The target was a nuclear transport factor 2 family protein.

Target sequence: MPDPAIEAIAAFHRWNDAFNSRDVETQIAHLHFPHLRLAENQFRVWETGDDFRAGEDNLTDRLNAEGWHHTDSLKVDVVQAGDDKVHLAIRQSRRRADGVEYKPFNTLWIFTKIDGRWGVQFRSSFLASSASRVRPQPLPEAPEASI

Starting minibinder sequence: MRKVKMSELAKVLKEIAEHFDFNEKEMEVLEEVIEKLRKKYPNGEFTLTQLFDIINAVKKRVKEEAKQ

Predicted starting complex, target first:
Amino acid sequence: MPDPAIEAIAAFHRWNDAFNSRDVETQIAHLHFPHLRLAENQFRVWETGDDFRAGEDNLTDRLNAEGWHHTDSLKVDVVQAGDDKVHLAIRQSRRRADGVEYKPFNTLWIFTKIDGRWGVQFRSSFLASSASRVRPQPLPEAPEASI
Amino acid sequence: MRKVKMSELAKVLKEIAEHFDFNEKEMEVLEEVIEKLRKKYPNGEFTLTQLFDIINAVKKRVKEEAKQ
């Protein structure tokens, strides 16, 4: 049986390569939906791959405006690993074209194995200035006692 | 923290290489790197991060050599 930690780290590196090449379809192929990102204590939720795709042109524009060239992963640590879920703590680094680091940040990634495929279900990020905002999603209805 | 002993290094690196669709040249360079590591660190232990760094370095080296 493949090692879940190796599977998750490999999926992270494929996602990161796709992010750096702005390959949205490969990014989507390495996500599970709903996909959640927590940054600046705000959630962002992508319900579908179409939701993710719709925002990626704007993200590319913002990355270019800040002088981004690529994101390096400086350290990937397995925090917890099970048969179908892996928690990775990752030190990431946004770089200029000349390789100069301009924005280091830490993240926590949760990968899940669903229908035989590892994908990112959740990201928590210490990246403040480029964090996306998340609107709260309605929880499933429960009986209300209010007037 | 998970560590990979030198005795398991080749097995684990080849498992990782399967995820990155290594071609013949990339596998050749990987085997060269493994042998150099075995000679330099015969009792070495490696983290998964270090092993993925090795994999990425092999891909980069082969890509750069192809640009010639």

All structures and binding outcomes described here were predicted by computation, and none was measured in an experiment.

The first mutant carried Phe52Val, in the binder's third helix, and it ranked lower than the starting design. The change replaced a large aromatic ring with a short, branched side chain. Neither design could be placed on the target with confidence, so no particular lost contact could be blamed. The starting design remained the current lead.

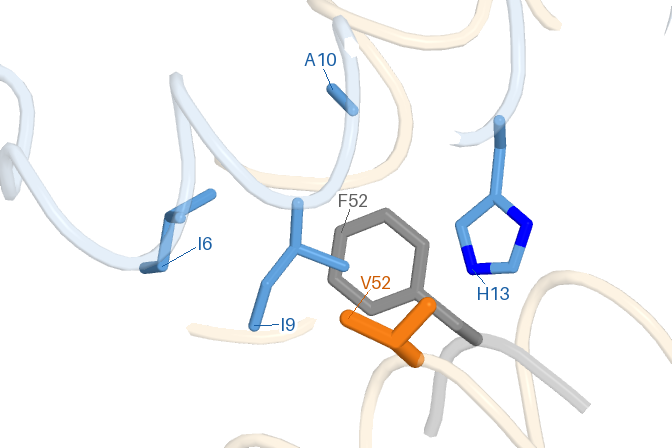
Phe52Val is shown with target residues Ile6, Ile9, Ala10 and His13, with the old side chain in gray, the new one in orange and the target's residues in blue. Here and below, any dashes link polar atoms that lie close in one sampled model; the discussion ignores those that don't recur across predictions.

Asn56Phe, one turn further along the same helix, was expected to enhance affinity greatly. With asparagine at this position the binder had no reliable placement, whereas with phenylalanine it settled onto the target, its new ring resting against the target's His13. A phenyl ring offers a histidine a broad, flat surface that a small polar amide cannot, which probably helped fix the binder in place. This mutant became the current lead.

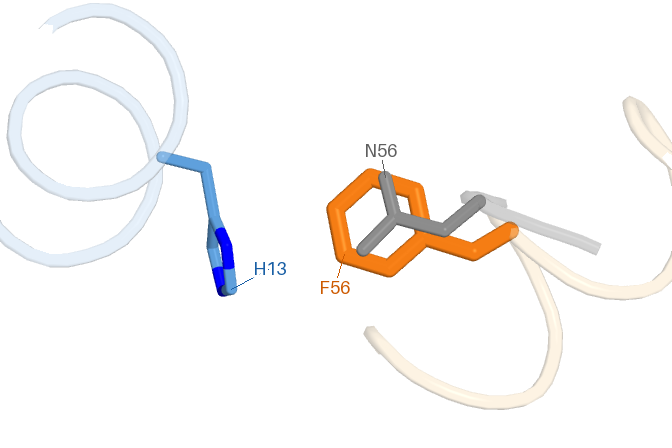
Asn56Phe is shown beside the target's His13.

The next mutant combined Met1Asp, in the binder's N-terminal loop, with Phe52Met, and it scored far below the current lead. The binder's Met1 had lain against the target's Asp77, while Phe52 had covered Ile6, Ile9, Ala10 and His13 along one face of a target helix. After the changes, the binding arrangement was uncertain. An aspartate might have been repelled by Asp77, and a flexible methionine might have covered the helix less well than a ring, but the two effects could not be separated. Neither change was kept.

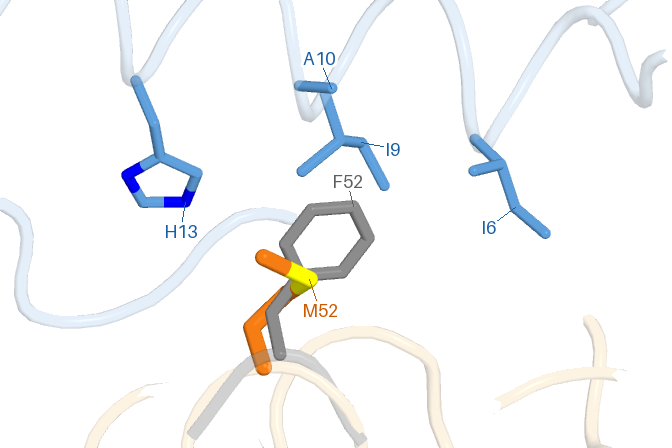
Phe52Met is shown with target residues Ile6, Ile9, Ala10 and His13, with the mutant laid onto the earlier design's pose.

On its own, Phe52Ile was predicted to impair binding severely. Where the ring had spanned the target helix from Ile6 to His13, the mutant gave no dependable interface. Isoleucine is strongly hydrophobic, so the result suggested that this site needed a particular size and shape as well as a nonpolar surface. Phe52 stayed.

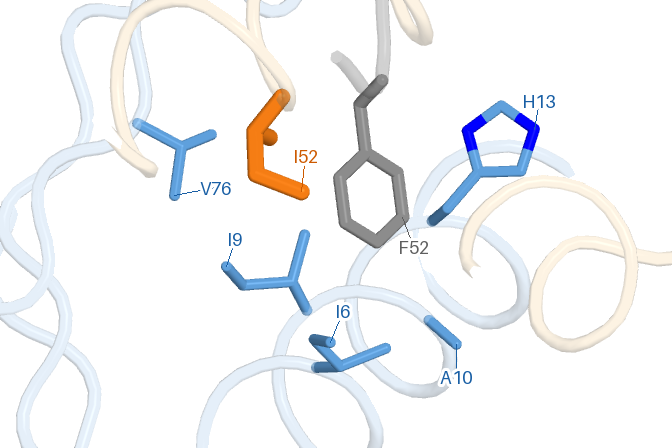
Phe52Ile is shown among the target's Ile6, Ile9, Ala10, His13 and Val76.

In the binder's first helix, Ile16Leu came out far behind the current lead. Ile16 had made a nonpolar contact with the target's Ile6, and with leucine the binder's position became uncertain. The two side chains have the same atoms but branch at different carbons. That difference may have disturbed either the fit against the target or the packing of the binder's own helices, and the change was dropped.

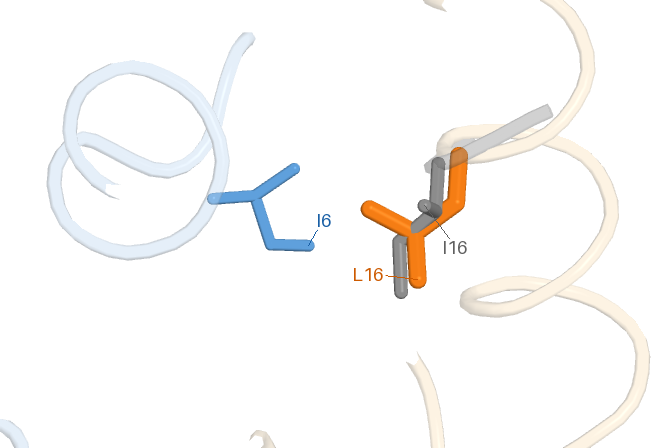
Ile16Leu is shown near the target's Ile6, with the mutant superimposed on the earlier design's pose.

A mutant pairing Glu15Lys in the first helix with Leu48Ile in the third ranked much lower. Glu15 had hydrogen-bonded to the backbone of the target's Asp3 and leaned on its Ile6, but lysine made no lasting contact. Leu48 had reached the target's Ile6 and Ile9, whereas isoleucine reached only Ile6. Elsewhere, the binder's His19 parted from the target's Glu7, and the binder's Thr49 from the target's Lys75. The interface had thinned in several places, although either change could have been responsible. Both were discarded.

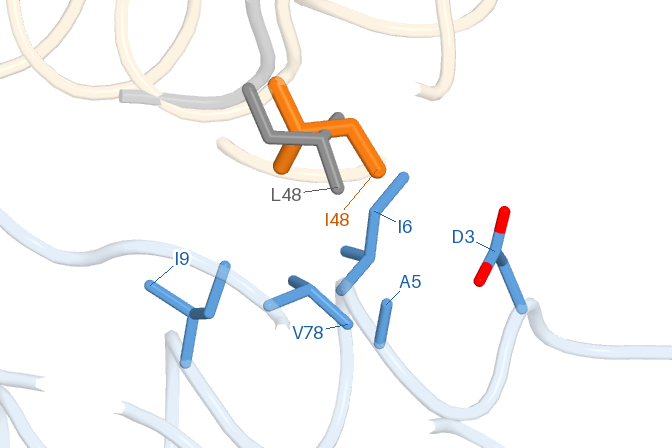
Leu48Ile is shown with target residues Asp3, Ala5, Ile6, Ile9 and Val78.

Phe52Leu was expected to reduce affinity sharply. The ring's contacts with the target's Ile6, Ile9, Ala10 and His13 gave way to a complex too uncertain to interpret. Leucine is well suited to helices and branches at the same carbon as phenylalanine, so poor helix formation was an unlikely cause. The loss of the ring's reach and flat face seemed more plausible, and the current lead was unchanged.

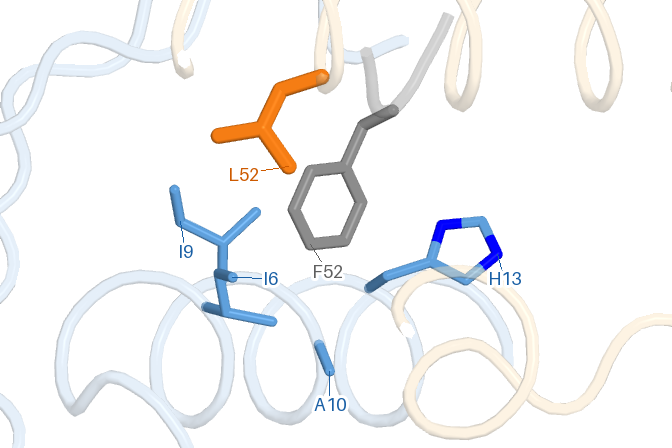
Phe52Leu is shown against Ile6, Ile9, Ala10 and His13 of the target.

Arg2Ile, in the N-terminal loop, came together with Leu48Tyr, and the pair scored above the current lead. Arg2 had formed a salt bridge with the target's Asp3. Ile2 instead lay against Val78 and Gln80 on a target strand and made a backbone-to-backbone hydrogen bond with Val78, consistent with isoleucine's preference for extended conformations. Tyr48 kept leucine's contacts with the target's Ile6 and Ile9, added Ala5 and Val78, and hydrogen-bonded to Asp3. Tyrosine suits such a site because its ring can cover nonpolar residues while its hydroxyl meets a polar one at the edge.

The binder's Val12 also came into contact with the target's Ile6, while the binder's Phe20 lost touch with the target's Ala10 and His13. Both changes made plausible contributions, and neither could be credited alone. They were carried forward together in the new current lead.

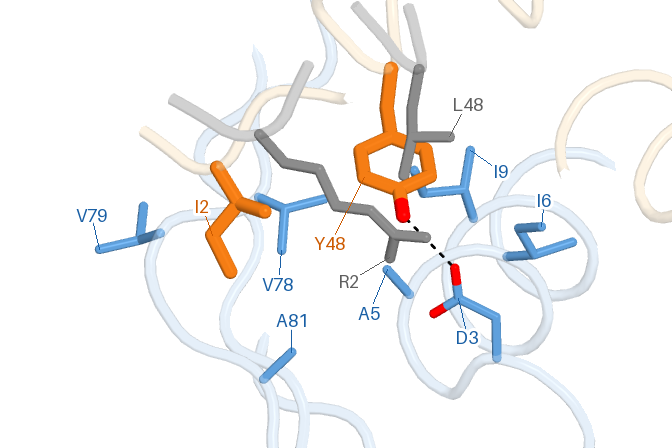
Leu48Tyr and Arg2Ile are shown with target residues Asp3, Ala5, Ile6, Ile9, Val78, Val79 and Ala81.

Phe56Asn, which restored the starting residue, was predicted to impair binding greatly. Asparagine did not maintain the ring's contact with the target's His13, and the binder's nearby Phe52 lost its contact with the target's Ile6. This reversal supported the idea that Phe56 both supplied a contact of its own and helped seat the third helix. Phenylalanine was retained.

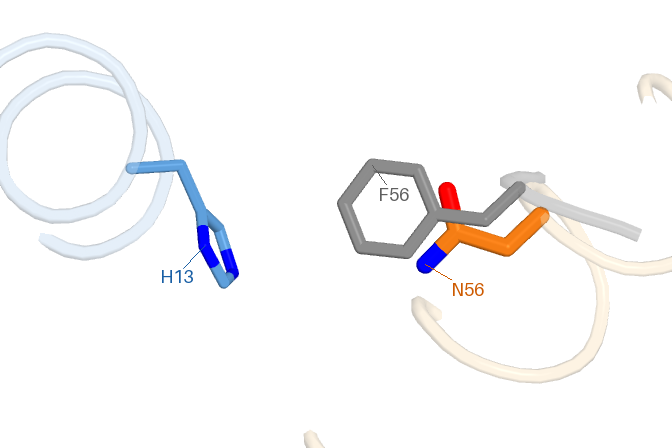
Phe56Asn is shown next to His13 of the target.

When Phe52Val was made in the current lead, it ranked far lower. Phenylalanine had been pressed against the target's Ile6, Ile9 and His13 in this design, but valine only grazed Ile9 and His13. The binder's Phe20 regained contact with His13, evidently without making up the difference. Valine appeared too short to fill the space between the helices, and it was not kept.

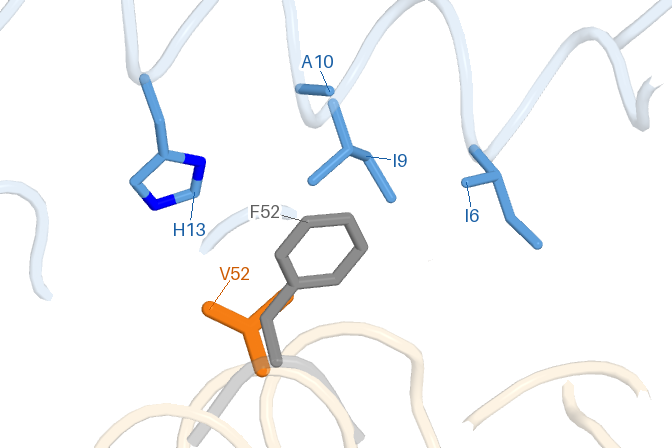
Phe52Val is shown with the target's Ile6, Ile9, Ala10 and His13.

Glu15Tyr, in the first helix, came out far behind. Glutamate had touched the target's Ile6 and hydrogen-bonded to the backbone of Asp3, while sitting near the like charge of the target's Glu7. Tyrosine preserved the Ile6 and Asp3 interactions, hydrogen-bonded to Glu7 and reached the target's Met1 and Pro2. The binder's Lys11 also met the target's Met1, and the binder's Phe20 met Ala10 and His13.

Along the target strand, however, the binder's own Met1 left Asp77, and its Ile2 lost both the packing and the backbone hydrogen bond with Val78. One reading was that accommodating tyrosine shifted the binder away from strand contacts that mattered more than the new ones. A change could thus look attractive locally and still cost the interface as a whole. Glu15 stayed.

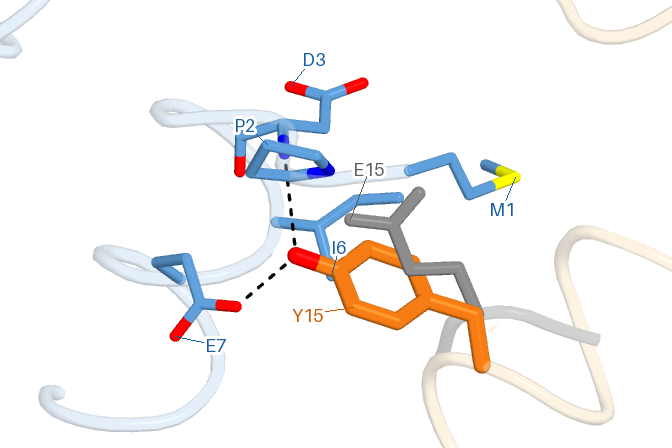
Glu15Tyr is shown with target residues Met1, Pro2, Asp3, Ile6 and Glu7.

Together, Ile2Tyr and Phe52Ile scored far below the current lead. Tyr2 still touched the target's Val78 and gained a hydrogen bond to the backbone of Ala81, but it lacked Ile2's backbone pairing with Val78 and its contact with Gln80. Ile52 held on to the target's Ile9 and His13 while losing Ile6. Because Phe52Ile alone had done badly in an earlier design, it probably explained at least part of the drop, leaving the effect of Tyr2 unresolved. Neither was carried forward.

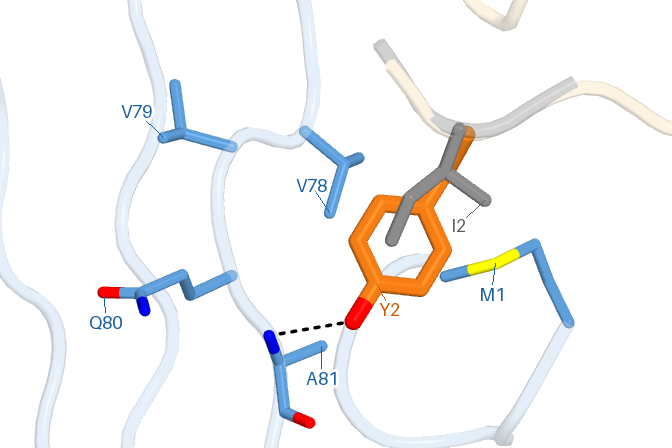
Ile2Tyr is shown with the target's Met1, Val78, Val79, Gln80 and Ala81, with the old binder laid onto the new pose.

The combination of Phe20Tyr in the first helix and Gln50Glu in the third was predicted to improve binding. Phe20 had made no persistent contact in the current lead, and Tyr20 only brushed the target's Ala10 and His13. Position 50 had no steady partner on the target before or after, although the binder's neighboring Thr49 gained a hydrogen bond to the target's Asp77. A small adjustment in how the binder sat may have helped, but the contacts did not show which change mattered. This mutant became the current lead.

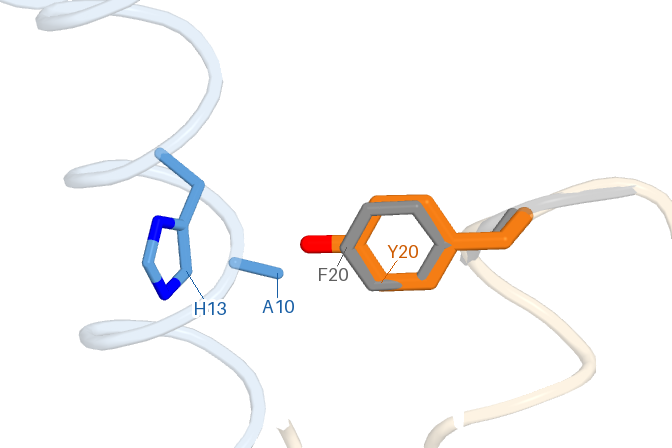
Phe20Tyr is shown beside the target's Ala10 and His13.

Phe52Asn ranked much lower than the current lead. The ring had covered the target's Ile6, Ile9, Ala10 and His13, and with asparagine no trustworthy binding arrangement emerged. A small amide that needs hydrogen-bond partners was presumably a poor match for this largely nonpolar patch, and the change was rejected.

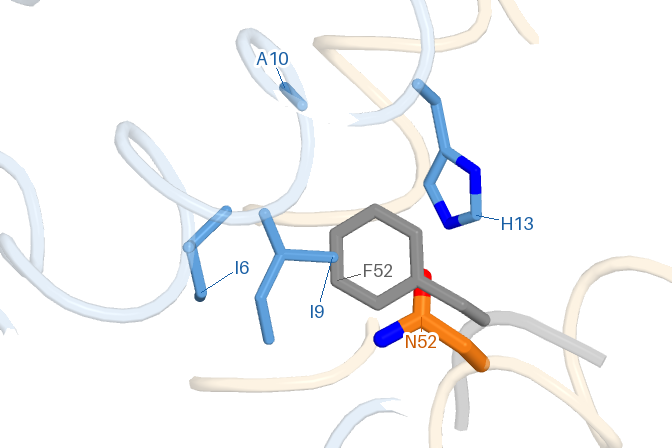
Phe52Asn is shown among target residues Ile6, Ile9, Ala10 and His13.

A mutant with both Ile16Val and Phe52Asp was expected to reduce affinity greatly. Both original residues had touched the target's Ile6, with Phe52 extending along the helix to His13, and the mutant could not be positioned reliably. Valine shortened one side chain, while aspartate put a charge where burial would probably be costly. The other results at position 52 made aspartate the stronger suspect, but Ile16Val was never tested alone. The current lead stood.

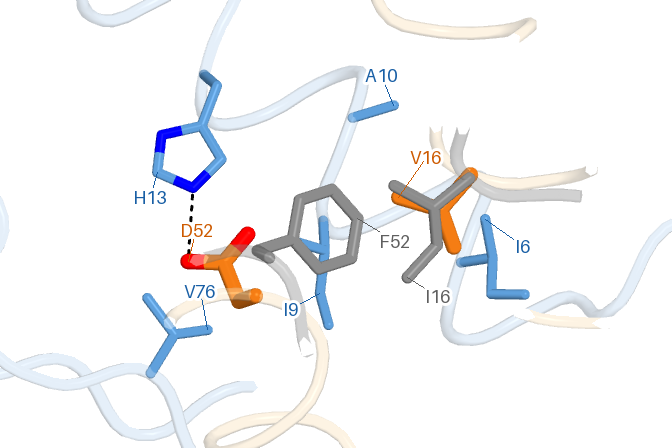
Phe52Asp and Ile16Val are shown with the target's Ile6, Ile9, Ala10, His13 and Val76.

Lys11Glu, a charge reversal in the first helix, came out ahead of the current lead. Neither lysine nor glutamate made sustained contact with the target, so direct contacts did not explain the gain. An altered balance of charges on the binder's own surface was one untested possibility. The change was kept.

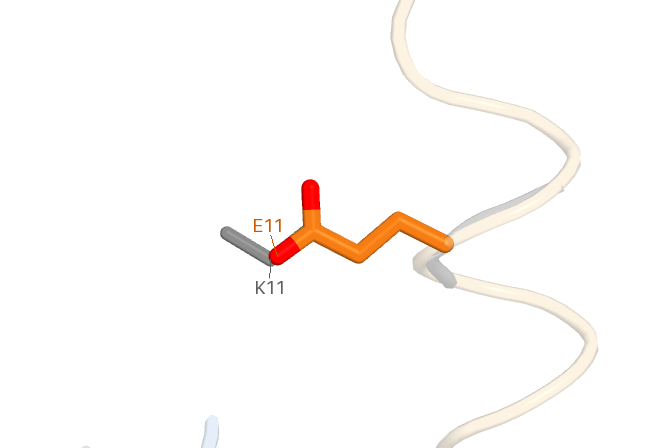
Lys11Glu is shown on the binder, with no target residue close enough to be drawn.

The best design overall carried Arg2Ile, Lys11Glu, Phe20Tyr, Leu48Tyr, Gln50Glu and Asn56Phe. It ranked far higher than the starting design, and its interface was predicted with confidence.

Final minibinder sequence: MIKVKMSELAEVLKEIAEHYDFNEKEMEVLEEVIEKLRKKYPNGEFTYTELFDIIFAVKKRVKEEAKQ

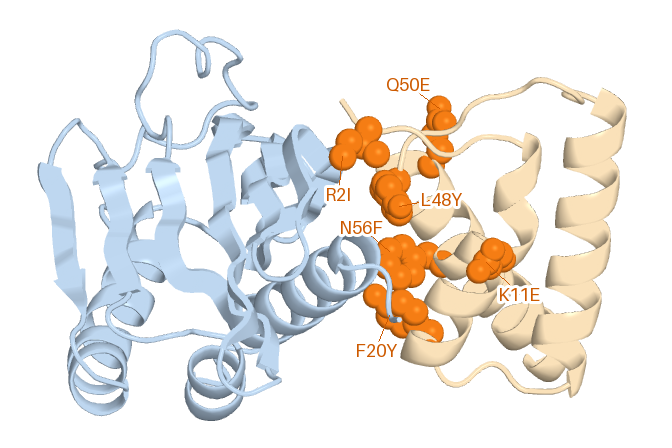
The whole final complex is shown with the target in pale blue, the binder in pale orange and the side chains that differ from the start as orange spheres.

Taken together, the predictions favored a binder that laid aromatic side chains from its third helix along the target helix bearing Ile6, Ile9, Ala10 and His13. Position 52 called for phenylalanine across that patch, and position 56 for phenylalanine against His13. Tyrosine at position 48, introduced alongside Ile2, linked the same helix to the target's Val78 and hydrogen-bonded to its Asp3. From the binder's first helix, Val12, Glu15 and Ile16 gathered around the target's Ile6, with Glu15 also bonding to the Asp3 backbone, while His19 met the target's Glu7 and Ala10.

The predictions also favored holding the adjacent target strand. The binder's Met1 rested on Asp77, its Ile2 paired with the Val78 backbone, and its small, polar Thr49 touched Lys75 and hydrogen-bonded to the Val76 backbone and Asp77. Glu11, Tyr20 and Glu50 belonged to the best binder, but they had little or no direct contact with the target and their roles remained uncertain.

The clearest thing to avoid was loss of the ring at binder position 52, where every mutant with an aliphatic, polar or charged replacement fell behind, although other aromatic residues were not tried. The predictions likewise disfavored asparagine at 56, leucine at 16, the pairing of lysine at 15 with isoleucine at 48, and tyrosine at 15, whose added contacts came with a loss of others along the target strand.